Client: The target is an addiction module toxin of the RelE/StbE family from Caldicellulosiruptor: MGTSDKFNIILSKSAYKYLQRLPQNIRKRIATIIEEELSQDPFSSSKIKPLHGKLEGFYRYKESDLRIIYKVEKEQLTVYIYEIGPRGDIYKK

The starting nanobody, numbered sequentially, is: QLQLVESGGGLVQAGGSMRLSCAASRNIAGYTMGWHRQAPGKQRELVAKIAFEAPSYADSVKGRFTISRDNTKNTVYLQMNSLKVEDTAVYYCAARDYYDGELYWGQGTQVTVSS

Structure prediction before any mutation:
Amino acid sequence: MGTSDKFNIILSKSAYKYLQRLPQNIRKRIATIIEEELSQDPFSSSKIKPLHGKLEGFYRYKESDLRIIYKVEKEQLTVYIYEIGPRGDIYKK
Amino acid sequence: QLQLVESGGGLVQAGGSMRLSCAASRNIAGYTMGWHRQAPGKQRELVAKIAFEAPSYADSVKGRFTISRDNTKNTVYLQMNSLKVEDTAVYYCAARDYYDGELYWGQGTQVTVSS
């Protein structure tokens, strides 16, 4: 928890494992988005869209070929990173 | 059960440099690691954090401080350069578990910058 961050970040195990498999420069970029952008404002970026259907209540942040799927628990001021993955695979169940 | 122990603090002249270390009792790969500081009469503030390879810094220290981590040694570092009197504070190592958000603190190390 950073006292200057508006939202705490929690990663699912699958999101953590995916990050670990990425090349270091890509992992660094995704981690920066999560820990700087999403922790401050998980709603406003043009790269963010709400999801519908099976993932109603979740959001997606688009970064190049990758998507970060997350939910915001406003009462706990927490961004829960549900899944990270390539465009086509991340929307499947 | 994660224990954090800071070292490397002390007295230093303004303009000088100092390196803080934080030794962790367990593997730190699953944590966002950070340094906070608390000056007399002020609230504790985040100085720097590092998630995986991605560092972030408070505006007041950007360009002067560098956070790094060595997961093989379970250790986090804060290199502090161009120190100012306003950097005087107790510096605390912190770790946040990626999965459950549990936050762990060290006991702190005093850094005093004299003019």

Consultant: All the structures and binding effects we discuss are computed predictions, not measurements.

Client: What does the binder edit Ser56Gly do in CDR2?

Consultant: It is predicted to be neutral. Ser56 lies against target Glu36 and hydrogen-bonds to it, while glycine only grazes it, so that bond seems dispensable. The starting sequence remains the working design.

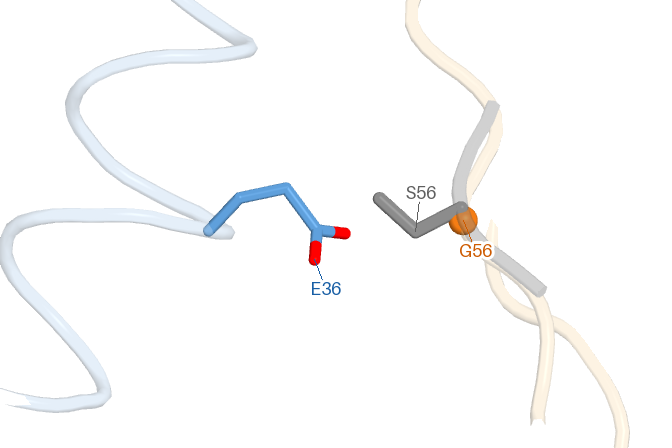
Ser56Gly beside target Glu36, with the old side chain in gray, the new residue in orange and the target in blue. Here and below, any dashes link polar atoms that lie close in one sampled model; the text counts only contacts that most of the models share.

Client: And Arg96Gln, in CDR3?

Consultant: That is predicted to weaken binding sharply. Arginine rests on target Met1 and hydrogen-bonds to target Asn8. Glutamine may be too short to do both, but the variant has no reliable binding arrangement to inspect. Arg96 stays.

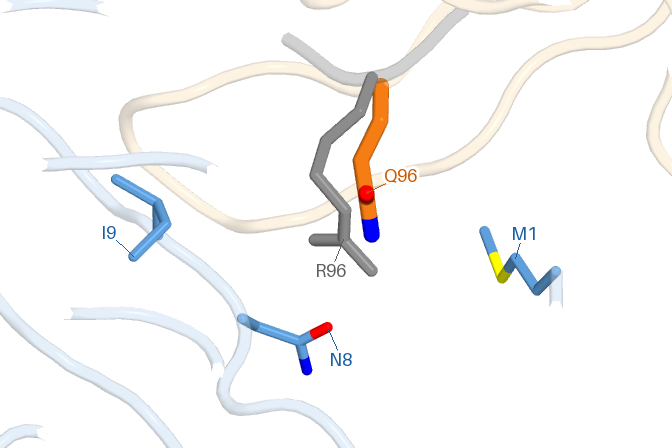
Arg96Gln near target Met1, Asn8 and Ile9.

Client: What about Phe52Leu in CDR2?

Consultant: It is predicted to destabilize the complex greatly, so Phe52 stays. The ring sits among target Leu11, Tyr16, Leu19, Arg27 and Ala31. The variant's placement is uncertain, but leucine probably covers too little of this largely hydrophobic patch.

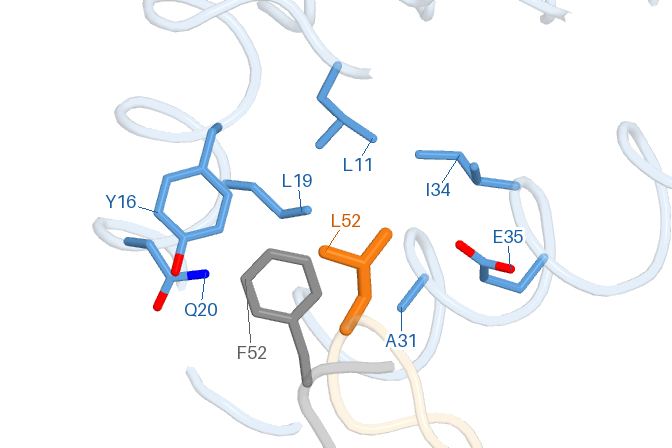
Phe52Leu with target residues including Leu11, Tyr16, Leu19 and Ala31.

Client: How does Ala54Val fare in the same loop?

Consultant: It is predicted to be strongly deleterious and is dropped. Alanine's methyl fits against target Ala31 and Thr32. A branched side chain may crowd that helix, though no dependable structure shows it.

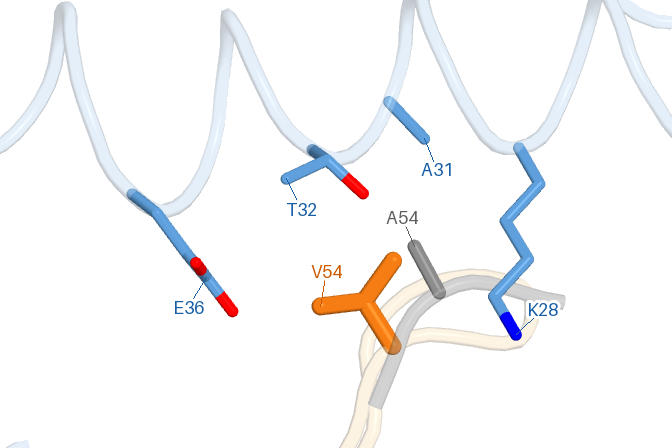
Ala54Val beside target Lys28, Ala31, Thr32 and Glu36.

Client: And Ala54Ser together with Tyr99Met in CDR3?

Consultant: Predicted binding is about unchanged, and neither edit is kept. Serine still meets target Ala31 and hydrogen-bonds to target Thr32. Tyr99 spans target Ser12, Lys13 and Tyr16, of which methionine retains only Lys13. Both edits may be mild, or a gain may offset a loss.

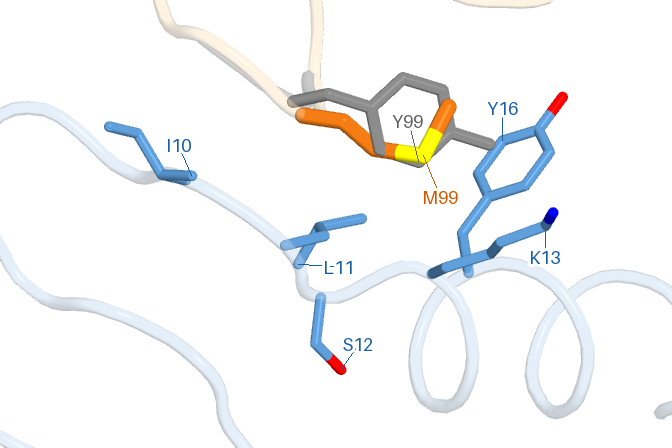
Tyr99Met near target Ser12, Lys13 and Tyr16.

Client: What happens with Arg96Gly and Tyr98His, both in CDR3?

Consultant: The pair is predicted to weaken binding severely and is discarded. Glycine removes the side chain that reaches target Met1 and Asn8. Tyr98 lies against target Leu11 and Tyr16 and shares a backbone hydrogen bond with that leucine. The smaller, more polar histidine may fit less well, but the new contacts are unclear and the blame cannot be divided.

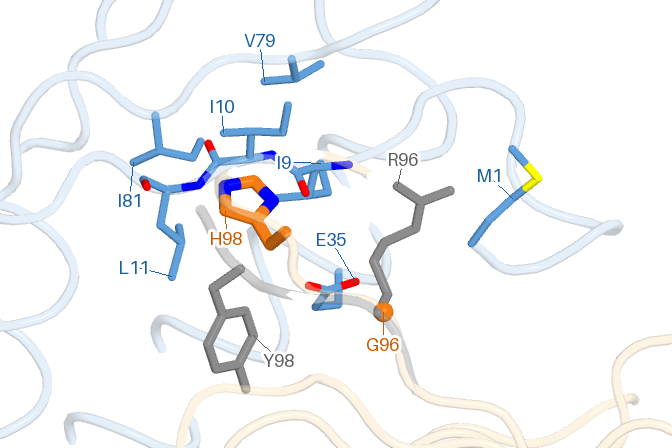
Tyr98His and Arg96Gly, overlaid on the earlier pose, near target Met1, Ile9, Ile10 and Leu11.

Client: Further along CDR3, what of Gly101Asn with Leu103Ala?

Consultant: This round is predicted to be highly deleterious, so both are dropped. Gly101 skims target Ile10, and Leu103 leans on target Met1. The variant cannot be placed reliably; lost loop flexibility or lost hydrophobic contact could be responsible.

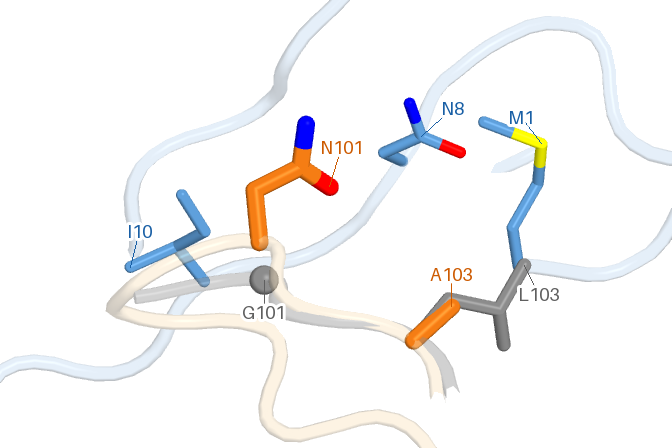
Leu103Ala and Gly101Asn, overlaid on the earlier pose, near target Met1, Asn8 and Ile10.

Client: What does Tyr99Phe do?

Consultant: It is predicted to strengthen binding and enters the working design. The ring still covers target Ser12, Lys13 and Tyr16, while binder His36 gains contact with target Met1. The hydroxyl appears unnecessary and may be costly to shield from water, though the ring's unchanged contacts do not explain the gain.

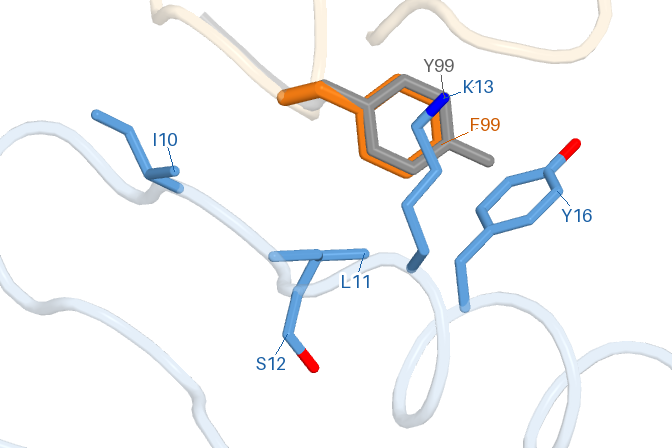
Tyr99Phe beside target Ser12, Lys13 and Tyr16.

Client: And Phe99Lys?

Consultant: Lysine is predicted to destabilize the complex severely, so Phe99 stays. The edit removes the ring from target Tyr16 and could put a positive charge beside target Lys13. With the variant's position unresolved, repulsion is only an inference.

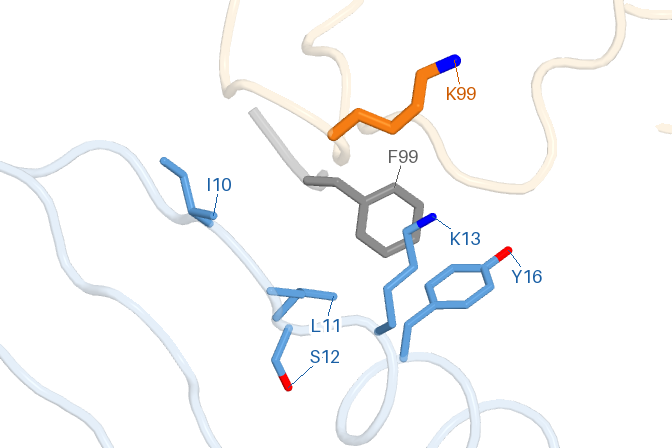
Phe99Lys, overlaid on the earlier pose, near target Ser12, Lys13 and Tyr16.

Client: How about Gly34Leu in CDR1?

Consultant: The predicted effect is neutral, and the edit is left out. Glycine brushes target Met1, and leucine finds no lasting partner. Binder Glu45 gains contact with target Thr3, and binder Leu46 forms a backbone hydrogen bond to it, but binder His36 leaves target Met1. These shifts may cancel.

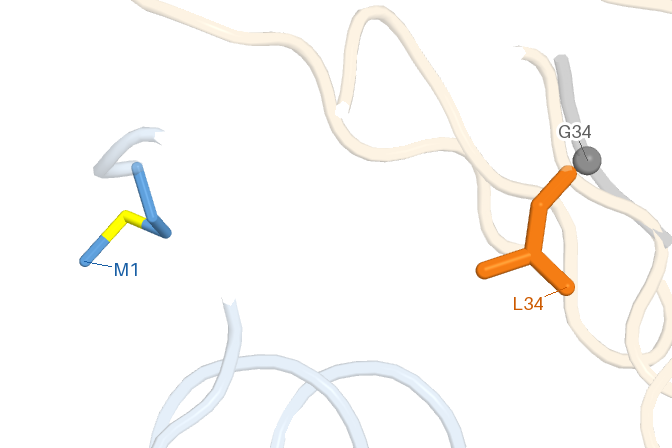
Gly34Leu near target Met1.

Client: Back in CDR2, what about Ala54Gly?

Consultant: It is predicted to weaken binding greatly, so Ala54 remains. Glycine removes the methyl facing target Ala31 and Thr32 and may loosen the loop; no convincing arrangement emerges. Since valine also fares poorly and serine is tolerated in a pair, the site seems to need a small side chain.

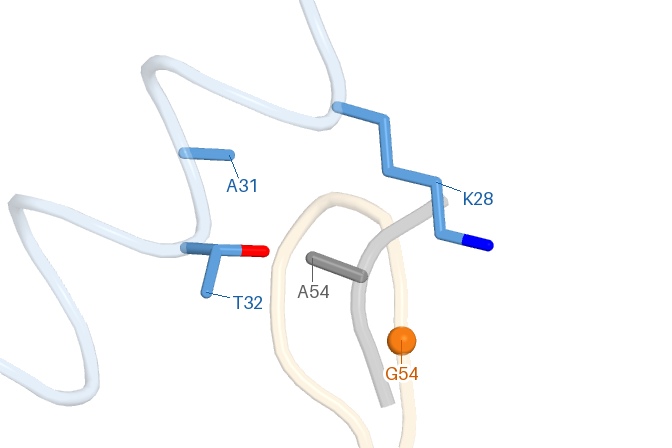
Ala54Gly beside target Lys28, Ala31 and Thr32.

Client: What comes of Thr32Gly in CDR1 with Ser56Thr in CDR2?

Consultant: Together they are predicted to be beneficial, and both join the working design. Binder Thr32 touches target Met1, a contact that glycine gives up, as does binder His36. Thr56 keeps serine's packing and hydrogen bond with target Glu36. These contacts offer no clear explanation, and neither edit can take sole credit.

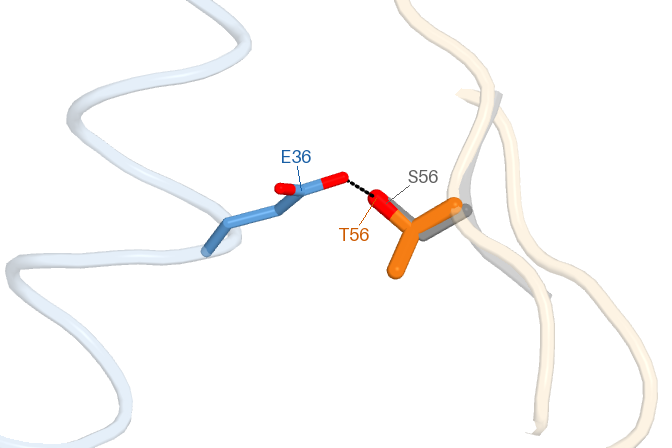
Ser56Thr beside target Glu36.

Client: And Glu53Tyr in CDR2 with Gly101Arg in CDR3?

Consultant: They are predicted to destabilize the complex heavily and are set aside. Glu53 forms a salt bridge with target Arg27 and lies against target Gln24 and Lys28. Tyrosine lacks the charge that suits this basic patch, while arginine adds bulk near target Ile10. Either could matter, and the resulting geometry is uncertain.

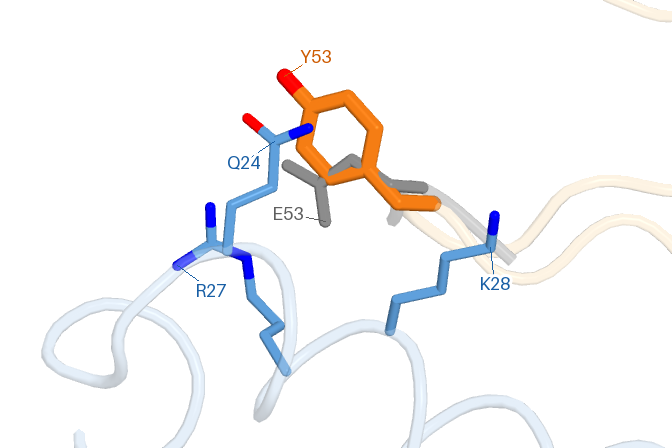
Glu53Tyr, overlaid on the earlier pose, near target Gln24, Arg27 and Lys28.

Client: What about Gly30Val in CDR1?

Consultant: Valine is predicted to be strongly deleterious, so Gly30 stays. Glycine only just reaches target Tyr16, and valine makes no persistent contact. That hardly explains the loss; perhaps the loop needs a backbone shape that favors glycine.

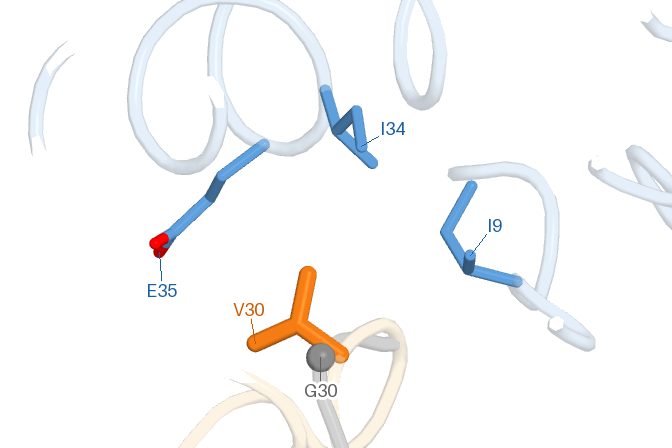
Gly30Val, with the old binder overlaid on the new pose, near target Ile9, Ile34 and Glu35.

Client: How does Tyr98Lys fare?

Consultant: It is predicted to weaken binding drastically and is rejected. The variant has no trustworthy placement, but a flexible, charged chain is probably a poor substitute for a ring against target Leu11 and Tyr16. Unlike the earlier paired edit, this round points specifically to Tyr98.

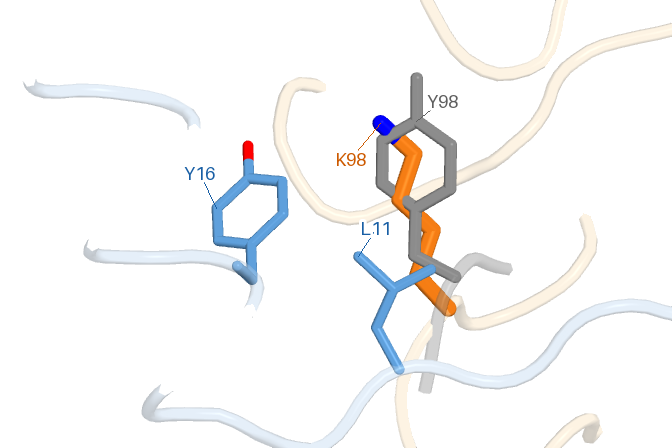
Tyr98Lys beside target Leu11 and Tyr16.

Client: And Ala51Phe in CDR2?

Consultant: That edit is predicted to stabilize the complex and joins the working design. Alanine meets only target Glu35, whereas phenylalanine also reaches target Ile9, Leu11, Ala31 and Ile34. It appears to fill a hydrophobic space between strand and helix, outweighing the loss of binder Thr56's hydrogen bond to target Glu36.

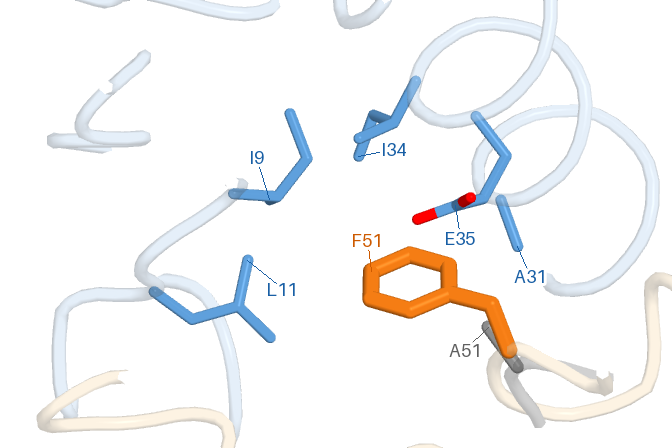
Ala51Phe among target Ile9, Leu11, Ala31, Ile34 and Glu35.

Client: What does Phe99Tyr do in this background?

Consultant: Restoring tyrosine is predicted to weaken binding greatly, so Phe99 is retained. Both rings contact target Ser12, Lys13 and Tyr16. The direction agrees with the earlier Tyr99Phe round, but the contacts do not account for so large an effect.

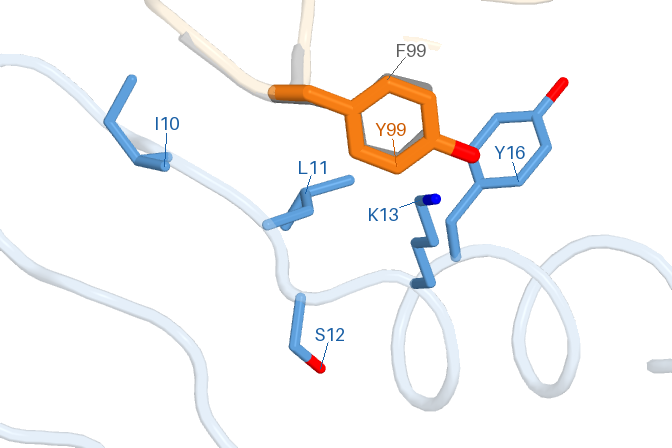
Phe99Tyr beside target Ser12, Lys13 and Tyr16.

Client: Which design comes out best overall?

Consultant: The one carrying Thr32Gly, Ala51Phe, Ser56Thr and Tyr99Phe. It has a confidently modelled interface and is predicted to bind far better than the start: QLQLVESGGGLVQAGGSMRLSCAASRNIAGYGMGWHRQAPGKQRELVAKIFFEAPTYADSVKGRFTISRDNTKNTVYLQMNSLKVEDTAVYYCAARDYFDGELYWGQGTQVTVSS

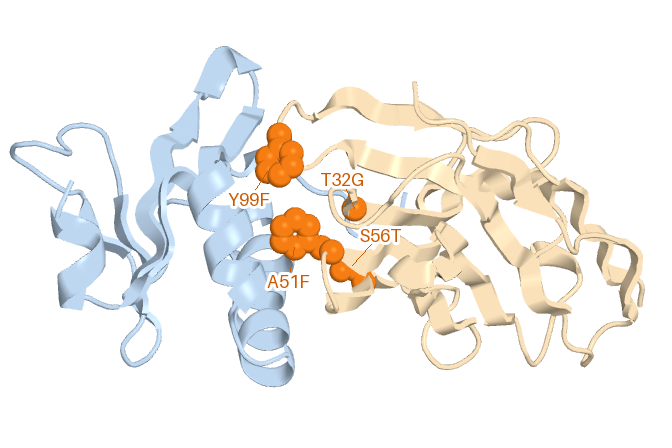
The final complex, with the target in pale blue, the binder in pale orange and side chains that differ from the start as orange spheres.

Client: So what does this target want from a binder?

Consultant: The predictions favor aromatic rings around target Leu11, Tyr16 and Ala31: phenylalanine at binder positions 51, 52 and 99, and tyrosine at 98, whose backbone also bonds to target Leu11. Position 54 does best with a small side chain such as alanine.

Polar contacts complete the modelled interface. Binder Lys49 forms salt bridges with target Asp5 and Glu35, binder Glu53 pairs with target Arg27, and the backbone of binder Ala29 hydrogen-bonds to target Tyr16, though no round isolates their contributions.

The predictions also favor keeping binder Gly30 and Arg96, although neither is a main contact in the final complex. They argue against lysine at 98 or 99, a ring hydroxyl at 99, leucine at 52, and either glycine or valine at 54.